Mutating a nanobody against a histidine kinase

The target is a histidine kinase from the Bacteroidota/Chlorobiota group, possibly a single domain of it: MTEFEEFETEDDLHEAVSSVYHDLNNPLSIIAGNAQFLLELSQEKDLDEQFASSAQDIQEASQRMSESLQRLTRLKDHLEDQQ

The starting nanobody, numbered sequentially along its chain: QVQLVESGGGLVQPGGRLRLSCAASGFTFNGAVMQWYRQSPGTERELVAAIAPGEGLTDYGDSVKGRFTISRDNAKTTVYLEMNSLKPEDTATYYCSANHFGREYWGRGTQVTVSS

Predicted structure:
């Protein structure tokens, strides 16, 4: 709250949250995309199941992080409504 | 809205070359797996080539390995397919595809015809 209370306008808060969202979501999409690629490749090349399992774990973790970031967006919207 | 717009198809003689392009918009291109598929009348759509995010790994269908090269330009949000030593069997509609966070997107396709 104190960090957000230091912003002078609603636009400053919106920009700060949007910036953090993009800073996290962009590298997360790269992680998820490479995990998806490795999963598909491991199945196509009939690699040891450890490769597919590892890629799937990374993909699932990326999904959970993406869902958390979406909740951050909803929190941003809530704070704007209270201003 | 995700858009994938293929171009560069056409008529070429056996042994010829073509370069296909797919201009992408509406998603974070750097994080997507980009793919080329093709389909001939009466056949199932088949994977031609795939490229991982970033300057990532590539994979090719057996029938095109050594002849085709997939690449991406992340600054232009464009994926390419360089097709060399073309054969009549390569005649098909070529589709660009993107996978971003498990969601799959498709272009309308571009026709490649290899014929004398």
């Amino acid at each position: 709250m104190t960090e957000f209370e230091e912003f002078e306008t609603e636009d400053d808060l919106h920009e700060a949250v949007s910036s953090v969202y993009h800073d996290l979501n962009n590298p997360l999409s790269i992680i998820a995309g490479n995990a998806q690629f490795l999963l598909e490749l491991s199945q196509e090349k009939d690699l040891d199941e450890q490769f597919a399992s590892s890629a799937q774990d990374i993909q699932e973790a990326s999904q959970r992080m993406s869902e958390s970031l979406q909740r951050l967006t909803r929190l941003k919207d809530h704070l704007e409504d209270q201003q | 809205q995700v858009q994938l717009v293929e171009s560069g198809g056409g008529l070429v003689q056996p042994g010829g070359r073509l370069r296909l392009s797919c201009a992408a918009s509406g998603f974070t291109f750097n994080g997507a797996v980009m793919q080329w598929y093709r389909q001939s009348p009466g056949t199932e759509r088949e994977l031609v080539a795939a490229i991982a995010p970033g300057e990532g790994l590539t994979d090719y269908g057996d029938s095109v390995k050594g002849r085709f090269t997939i690449s991406r330009d992340n600054a232009k949000t464009t994926v390419y397919l360089e097709m060399n030593s073309l054969k009549p069997e390569d005649t098909a509609t070529y589709y660009c595809s993107a996978n971003h966070f498990g969601r799959e997107y498709w272009g309308r396709g571009t026709q490649v015809t290899v014929s004398s």

All structures and outcomes here were computed, and none was measured in an experiment.

The first trial changed the binder's proline 53 to leucine and leucine 57 to tyrosine, both in CDR2. The proline lay against target Ile30, Gly33 and Asn34, and the leucine against Phe37. The pair was predicted to hurt binding badly. No reliable bound structure emerged, perhaps because larger side chains did not fit against this helix.

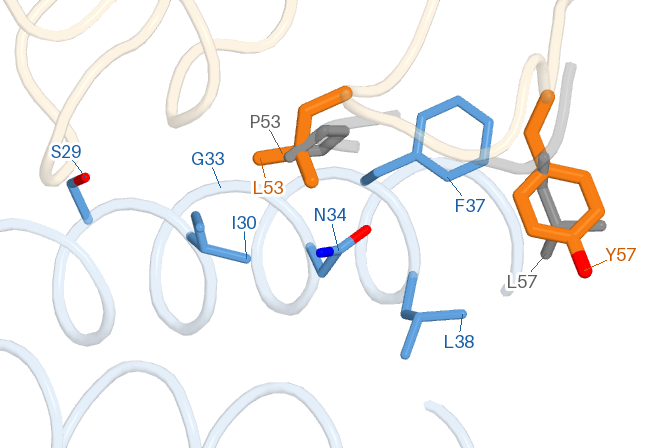
Proline 53 to leucine and leucine 57 to tyrosine near target Gly33, Asn34 and Phe37, with old side chains gray, new ones orange and target residues blue. In every panel, a dashed line is a polar contact in that particular model; the text counts only contacts that most of the models share.

Next came threonine 28 to leucine in CDR1 and glycine 54 to serine in CDR2. The threonine grazed target Asn26 and Ser29, while the glycine had no lasting contact. Modelled association improved, making this the baseline. Leucine settled against target Asn25, Asn26 and Ser29, and serine hydrogen-bonded to Asn34 through both backbone and side chain. Either the fuller packing or the polar pairing could explain the gain.

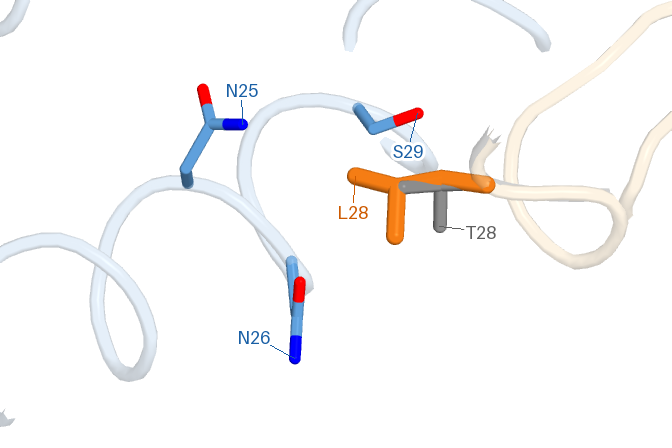
Threonine 28 to leucine beside target Asn25, Asn26 and Ser29.

The third trial combined asparagine 30 to arginine with aspartate 59 to arginine. The asparagine touched target Ile30, and the aspartate touched Leu41, close to the similarly charged Glu44. Predicted affinity was about the same, so the baseline stayed. The binder's Arg30 still touched target Ile30, and its Arg59 formed salt bridges with Glu40 and Glu44. Exposed salt bridges often earn little because water competes for the charges.

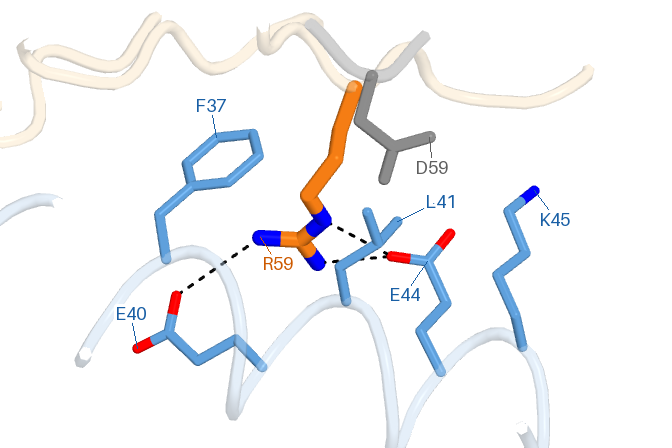
Aspartate 59 to arginine near target Glu40, Leu41 and Glu44.

Proline 53 to phenylalanine, leucine 57 to tyrosine and aspartate 59 to lysine followed. The old residues lined the target helix from Ile30 through Phe37 and Leu38 to Leu41. The computed outcome was a large loss of binding. The model could not place the binder with confidence, and crowding by the added rings is one possible cause.

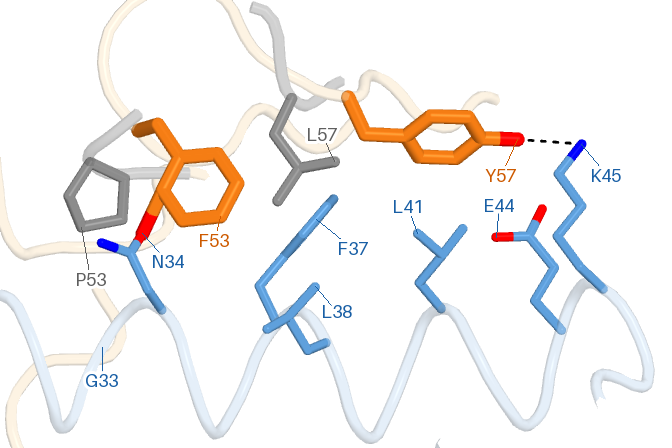
Proline 53 to phenylalanine and leucine 57 to tyrosine near target Gly33, Asn34, Phe37 and Leu38.

The fifth trial paired alanine 52 to leucine, at a contact with target Phe37, with proline 53 to serine, over Ile30, Gly33 and Asn34. In the prediction, this was a major setback. No dependable complex formed. Serine is small, so bulk at position 53 could not explain this result; the loop may need proline's rigidity, or leucine may have crowded target Phe37.

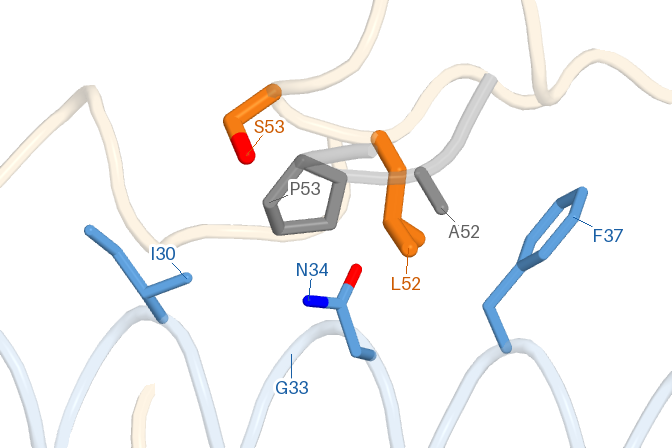
Alanine 52 to leucine and proline 53 to serine beside target Ile30, Gly33, Asn34 and Phe37.

In CDR1, glycine 31 to arginine came with valine 33 to lysine. The glycine skimmed target Ser29, Ile30 and Gly33, and the valine rested on Gly33 and Phe37. These mutations were expected to weaken binding severely. The binder's placement became uncertain, plausibly because long, charged side chains suited this close, uncharged patch poorly.

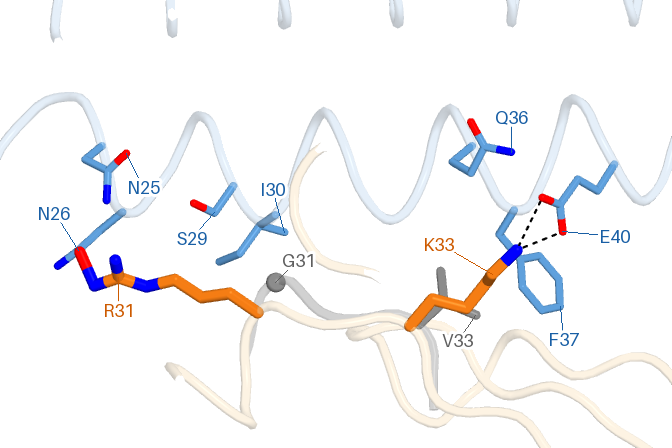
Glycine 31 to arginine and valine 33 to lysine near target Ser29, Ile30 and Phe37.

The seventh trial tried valine 33 to leucine, over target Gly33 and Phe37, with aspartate 59 to arginine, beside Leu41 and Glu44. Predicted association strengthened, and both entered the baseline. Leucine reached target Gln36 and Phe37, and arginine again paired with Glu40 and Glu44. The binder's Asn99 also gained a contact with target Gln36. Since the arginine had appeared in a neutral trial, leucine's longer hydrophobic reach was the likelier contributor, though it was not tested alone.

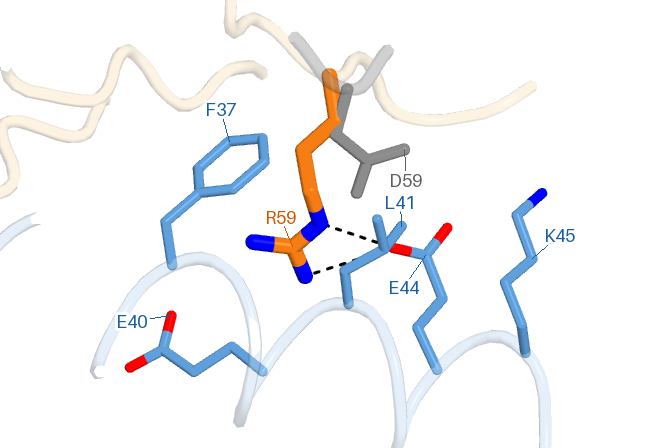
Aspartate 59 to arginine among target Phe37, Glu40, Leu41 and Glu44.

In CDR3, asparagine 99 to leucine was joined by phenylalanine 101 to leucine. The asparagine touched target Gln36, while the ring lay between two helical stretches, Asn25 to Ala32 and Ser62 to Ser66. Computed affinity fell far below the baseline's. The binder's Leu99 only brushed target Gln36 and Glu40, and its Leu101 kept just Ser66, apparently too small to span the groove.

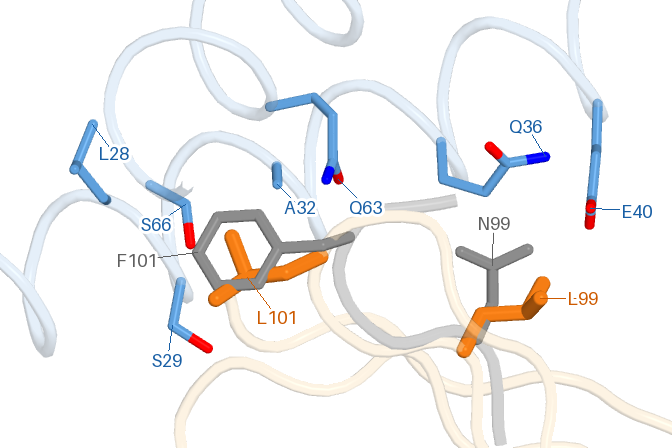
Asparagine 99 to leucine and phenylalanine 101 to leucine near target Ser29, Ala32, Gln36 and Ser66.

Serine 54 to aspartate and phenylalanine 101 to proline altered the hydrogen-bonding partner of target Asn34 and the ring in the groove. The predicted result was a steep loss of binding. No convincing arrangement was found. Proline lacks both the ring's reach and a backbone hydrogen to donate, and aspartate cannot donate as serine's hydroxyl does, so either could have mattered.

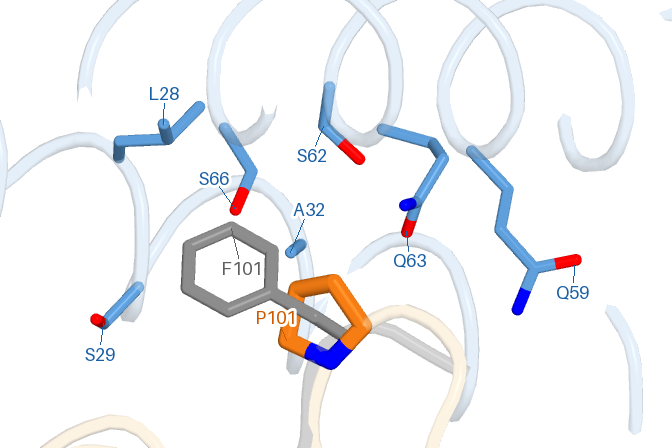
Phenylalanine 101 to proline near target Leu28, Ser29, Ala32, Gln63 and Ser66.

The tenth trial made asparagine 30 to arginine and arginine 103 to valine. The asparagine by now only grazed target Ile30, and the CDR3 arginine had no regular partner. The model rated the change neutral, and neither mutation was kept. The new arginine leaned on target Ile30 and the valine stayed clear, suggesting that both positions were peripheral.

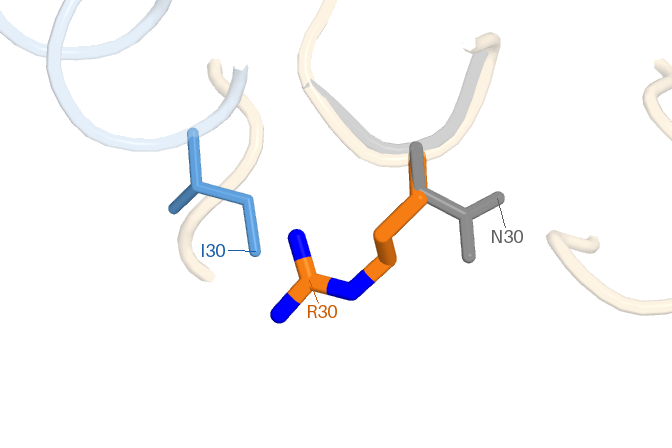
Asparagine 30 to arginine beside target Ile30.

Asparagine 30 to arginine then returned with arginine 59 to aspartate and histidine 100 to threonine. The asparagine and histidine lightly touched target Ile30 and Ser29 respectively, and the old arginine held the salt bridges to Glu40 and Glu44. The combination was predicted to help binding and became the baseline. The binder's Arg30 packed against target Ile30 and its Ala50 gained Phe37, but the salt bridges vanished and threonine made no steady contact. These contacts did not readily explain the gain.

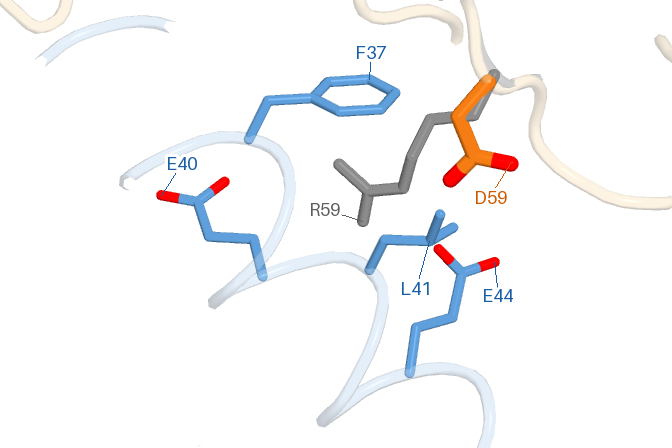
Arginine 59 to aspartate near target Phe37, Glu40, Leu41 and Glu44.

Leucine 28 to methionine, over target Asn25 and Ser29, was tested with serine 54 to tyrosine, at Asn34. Modelled association deteriorated sharply. Methionine retained the leucine's contacts and added target Asn26, whereas tyrosine lost the hydrogen bonds and merely brushed Ile30. That made the loss of serine the likelier cause.

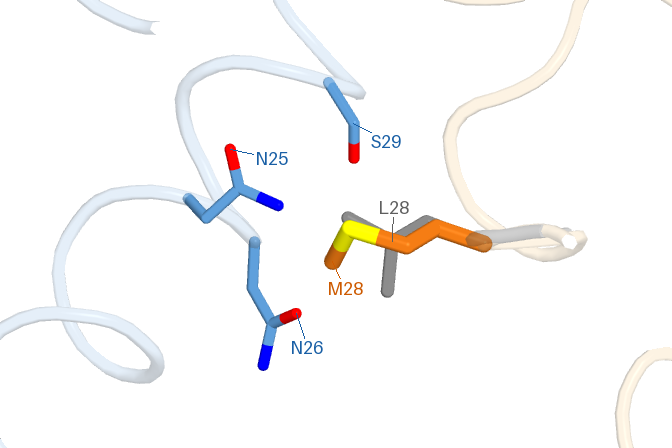
Leucine 28 to methionine beside target Asn25, Asn26 and Ser29.

The thirteenth trial made alanine 52 to phenylalanine, against target Phe37, and phenylalanine 101 to tyrosine, in the groove. Expected affinity was much lower than the baseline's. The model settled on no trustworthy complex. Position 52 may have lacked room, as with leucine earlier, or the groove may not have accepted a hydroxyl.

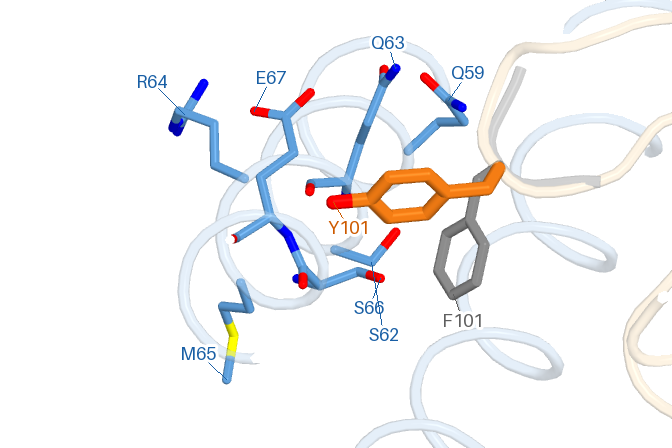
Phenylalanine 101 to tyrosine, laid onto the earlier design's pose, near target Gln59, Ser62, Gln63 and Ser66.

Leucine 28 to phenylalanine accompanied glycine 31 to arginine. The leucine covered target Asn25 and Ser29, and the glycine lay near Ser29, Ile30 and Gly33. The prediction was a heavy loss of binding. As in the earlier trial with arginine at 31, the binder had no clear position, hinting at little space there.

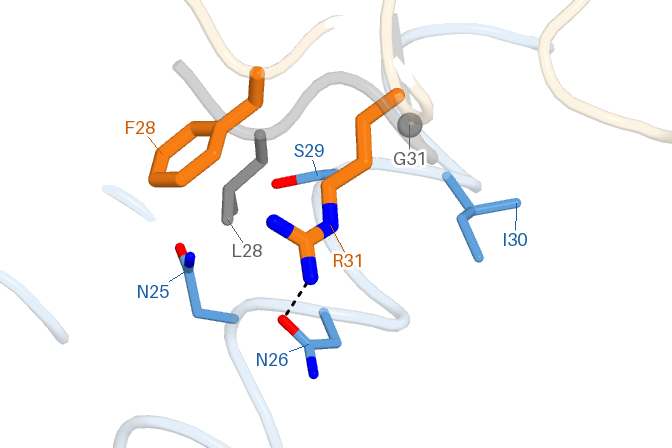
Leucine 28 to phenylalanine and glycine 31 to arginine near target Asn25, Ser29 and Ile30.

Leucine 28 to glutamine and proline 53 to isoleucine changed the residues facing target Asn25 and Ser29, and Ile30, Gly33 and Asn34, respectively. This was a large computed setback. The bound structure was again unreliable, as with every replacement of the proline, although glutamine's polarity could also have contributed.

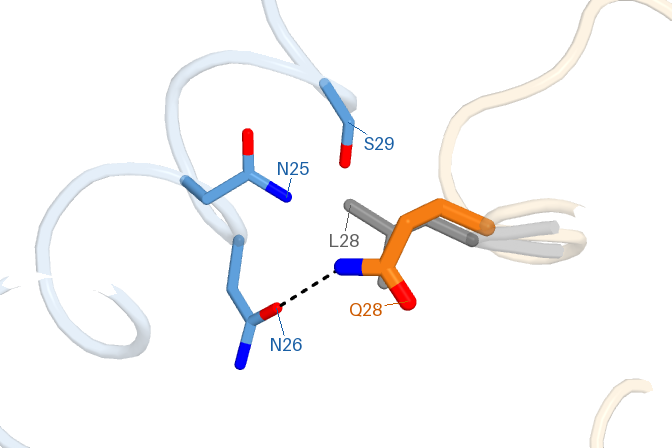
Leucine 28 to glutamine beside target Asn25, Asn26 and Ser29.

Leucine 33 to valine and serine 54 to glycine restored starting residues where the baseline touched target Gln36, Phe37 and Asn34. The reversal was predicted to hurt binding greatly. Valine fell back to target Gly33 and Phe37, glycine made no hydrogen bonds to Asn34, and the binder's Ala50 and Asp59 lost Phe37. At least one of the two earlier mutations therefore seemed important.

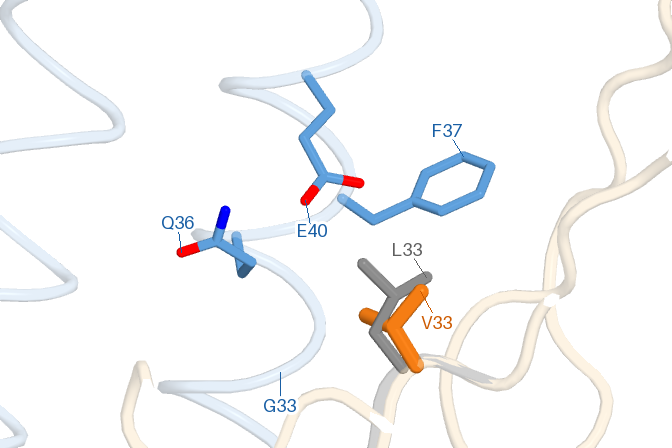
Leucine 33 to valine near target Gly33, Gln36 and Phe37.

Leucine 57 to lysine, on target Phe37, came with phenylalanine 101 to asparagine, in the groove. Association weakened greatly in the model. Lysine still lay on target Phe37, but asparagine only skimmed the groove, and the binder's Ser54 lost its backbone hydrogen bond to target Asn34. A small polar residue probably could not replace the ring's broad surface.

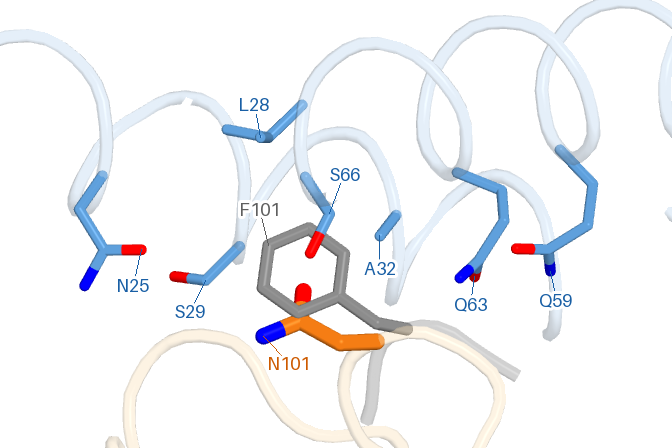
Phenylalanine 101 to asparagine near target Ser29, Ala32, Gln63 and Ser66.

Asparagine 99 to threonine, at target Gln36, was paired with phenylalanine 101 to leucine, in the groove. Predicted affinity was lower than the baseline's, though the drop was milder than in the other losses. Threonine kept target Gln36, while leucine touched only Leu28 and Ser29, again suggesting an underfilled groove.

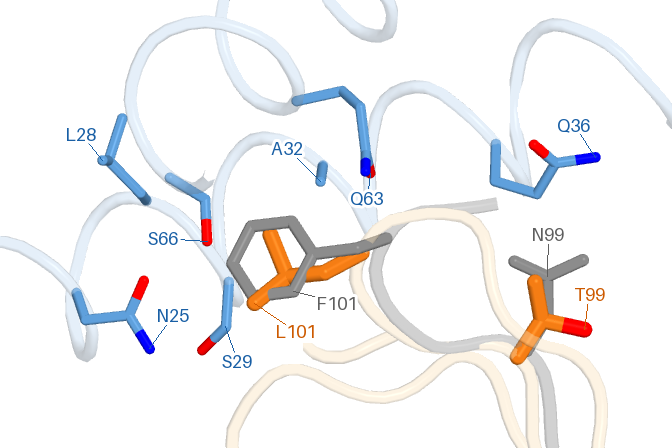
Asparagine 99 to threonine and phenylalanine 101 to leucine near target Leu28, Ser29 and Gln36.

Another trial combined leucine 33 to valine, over target Gln36 and Phe37, with phenylalanine 101 to leucine, in the groove. The modelled outcome was a large loss of binding. Valine gave up target Gln36, the new leucine held only Ser29, and the binder's Gln35 lost its hydrogen bond to target Glu40. Shrinking both side chains likely loosened the fit.

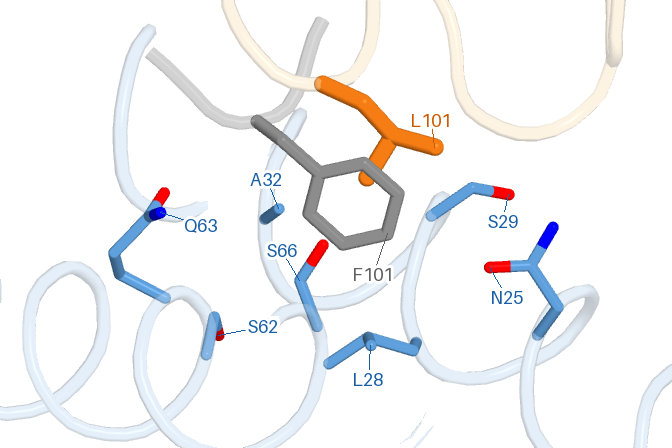
Phenylalanine 101 to leucine near target Leu28, Ser29, Ala32 and Ser66.

The best design came from the eleventh trial, with a confidently modelled interface and far better predicted binding than the start. It carried the new residues Leu28, Arg30, Leu33, Ser54 and Thr100: QVQLVESGGGLVQPGGRLRLSCAASGFLFRGALMQWYRQSPGTERELVAAIAPSEGLTDYGDSVKGRFTISRDNAKTTVYLEMNSLKPEDTATYYCSANTFGREYWGRGTQVTVSS

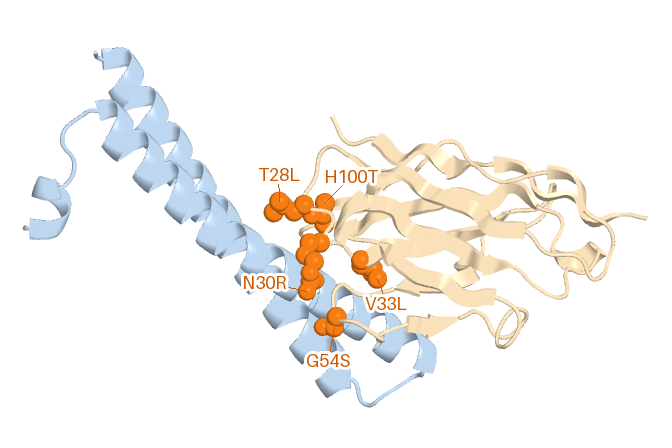
The final complex, with the target pale blue, the binder pale orange and side chains that differ from the start as orange spheres.

The predictions favored a binder with phenylalanine at 101, bridging the target's Leu28, Ser29 and Ala32 to its Ser62 and Ser66, with backbone hydrogen bonds to Gln59 and Gln63. They also favored a rigid proline at 53 over target Gly33, and a small hydrogen-bonding serine at 54 facing target Asn34. Target Phe37 was best surrounded by nonpolar side chains, with leucines at binder positions 33 and 57 and alanines at 50 and 52. Another leucine, at 28, suited target Asn25 and Ser29.

Salt bridges from binder position 59 appeared dispensable. The predictions argued against arginine at 31, lysine at 33, extra bulk at 52 or 57, and any tested replacement of the binder's Pro53, Ser54 or Phe101. Because mutations always came in groups, each single-position preference remains an inference.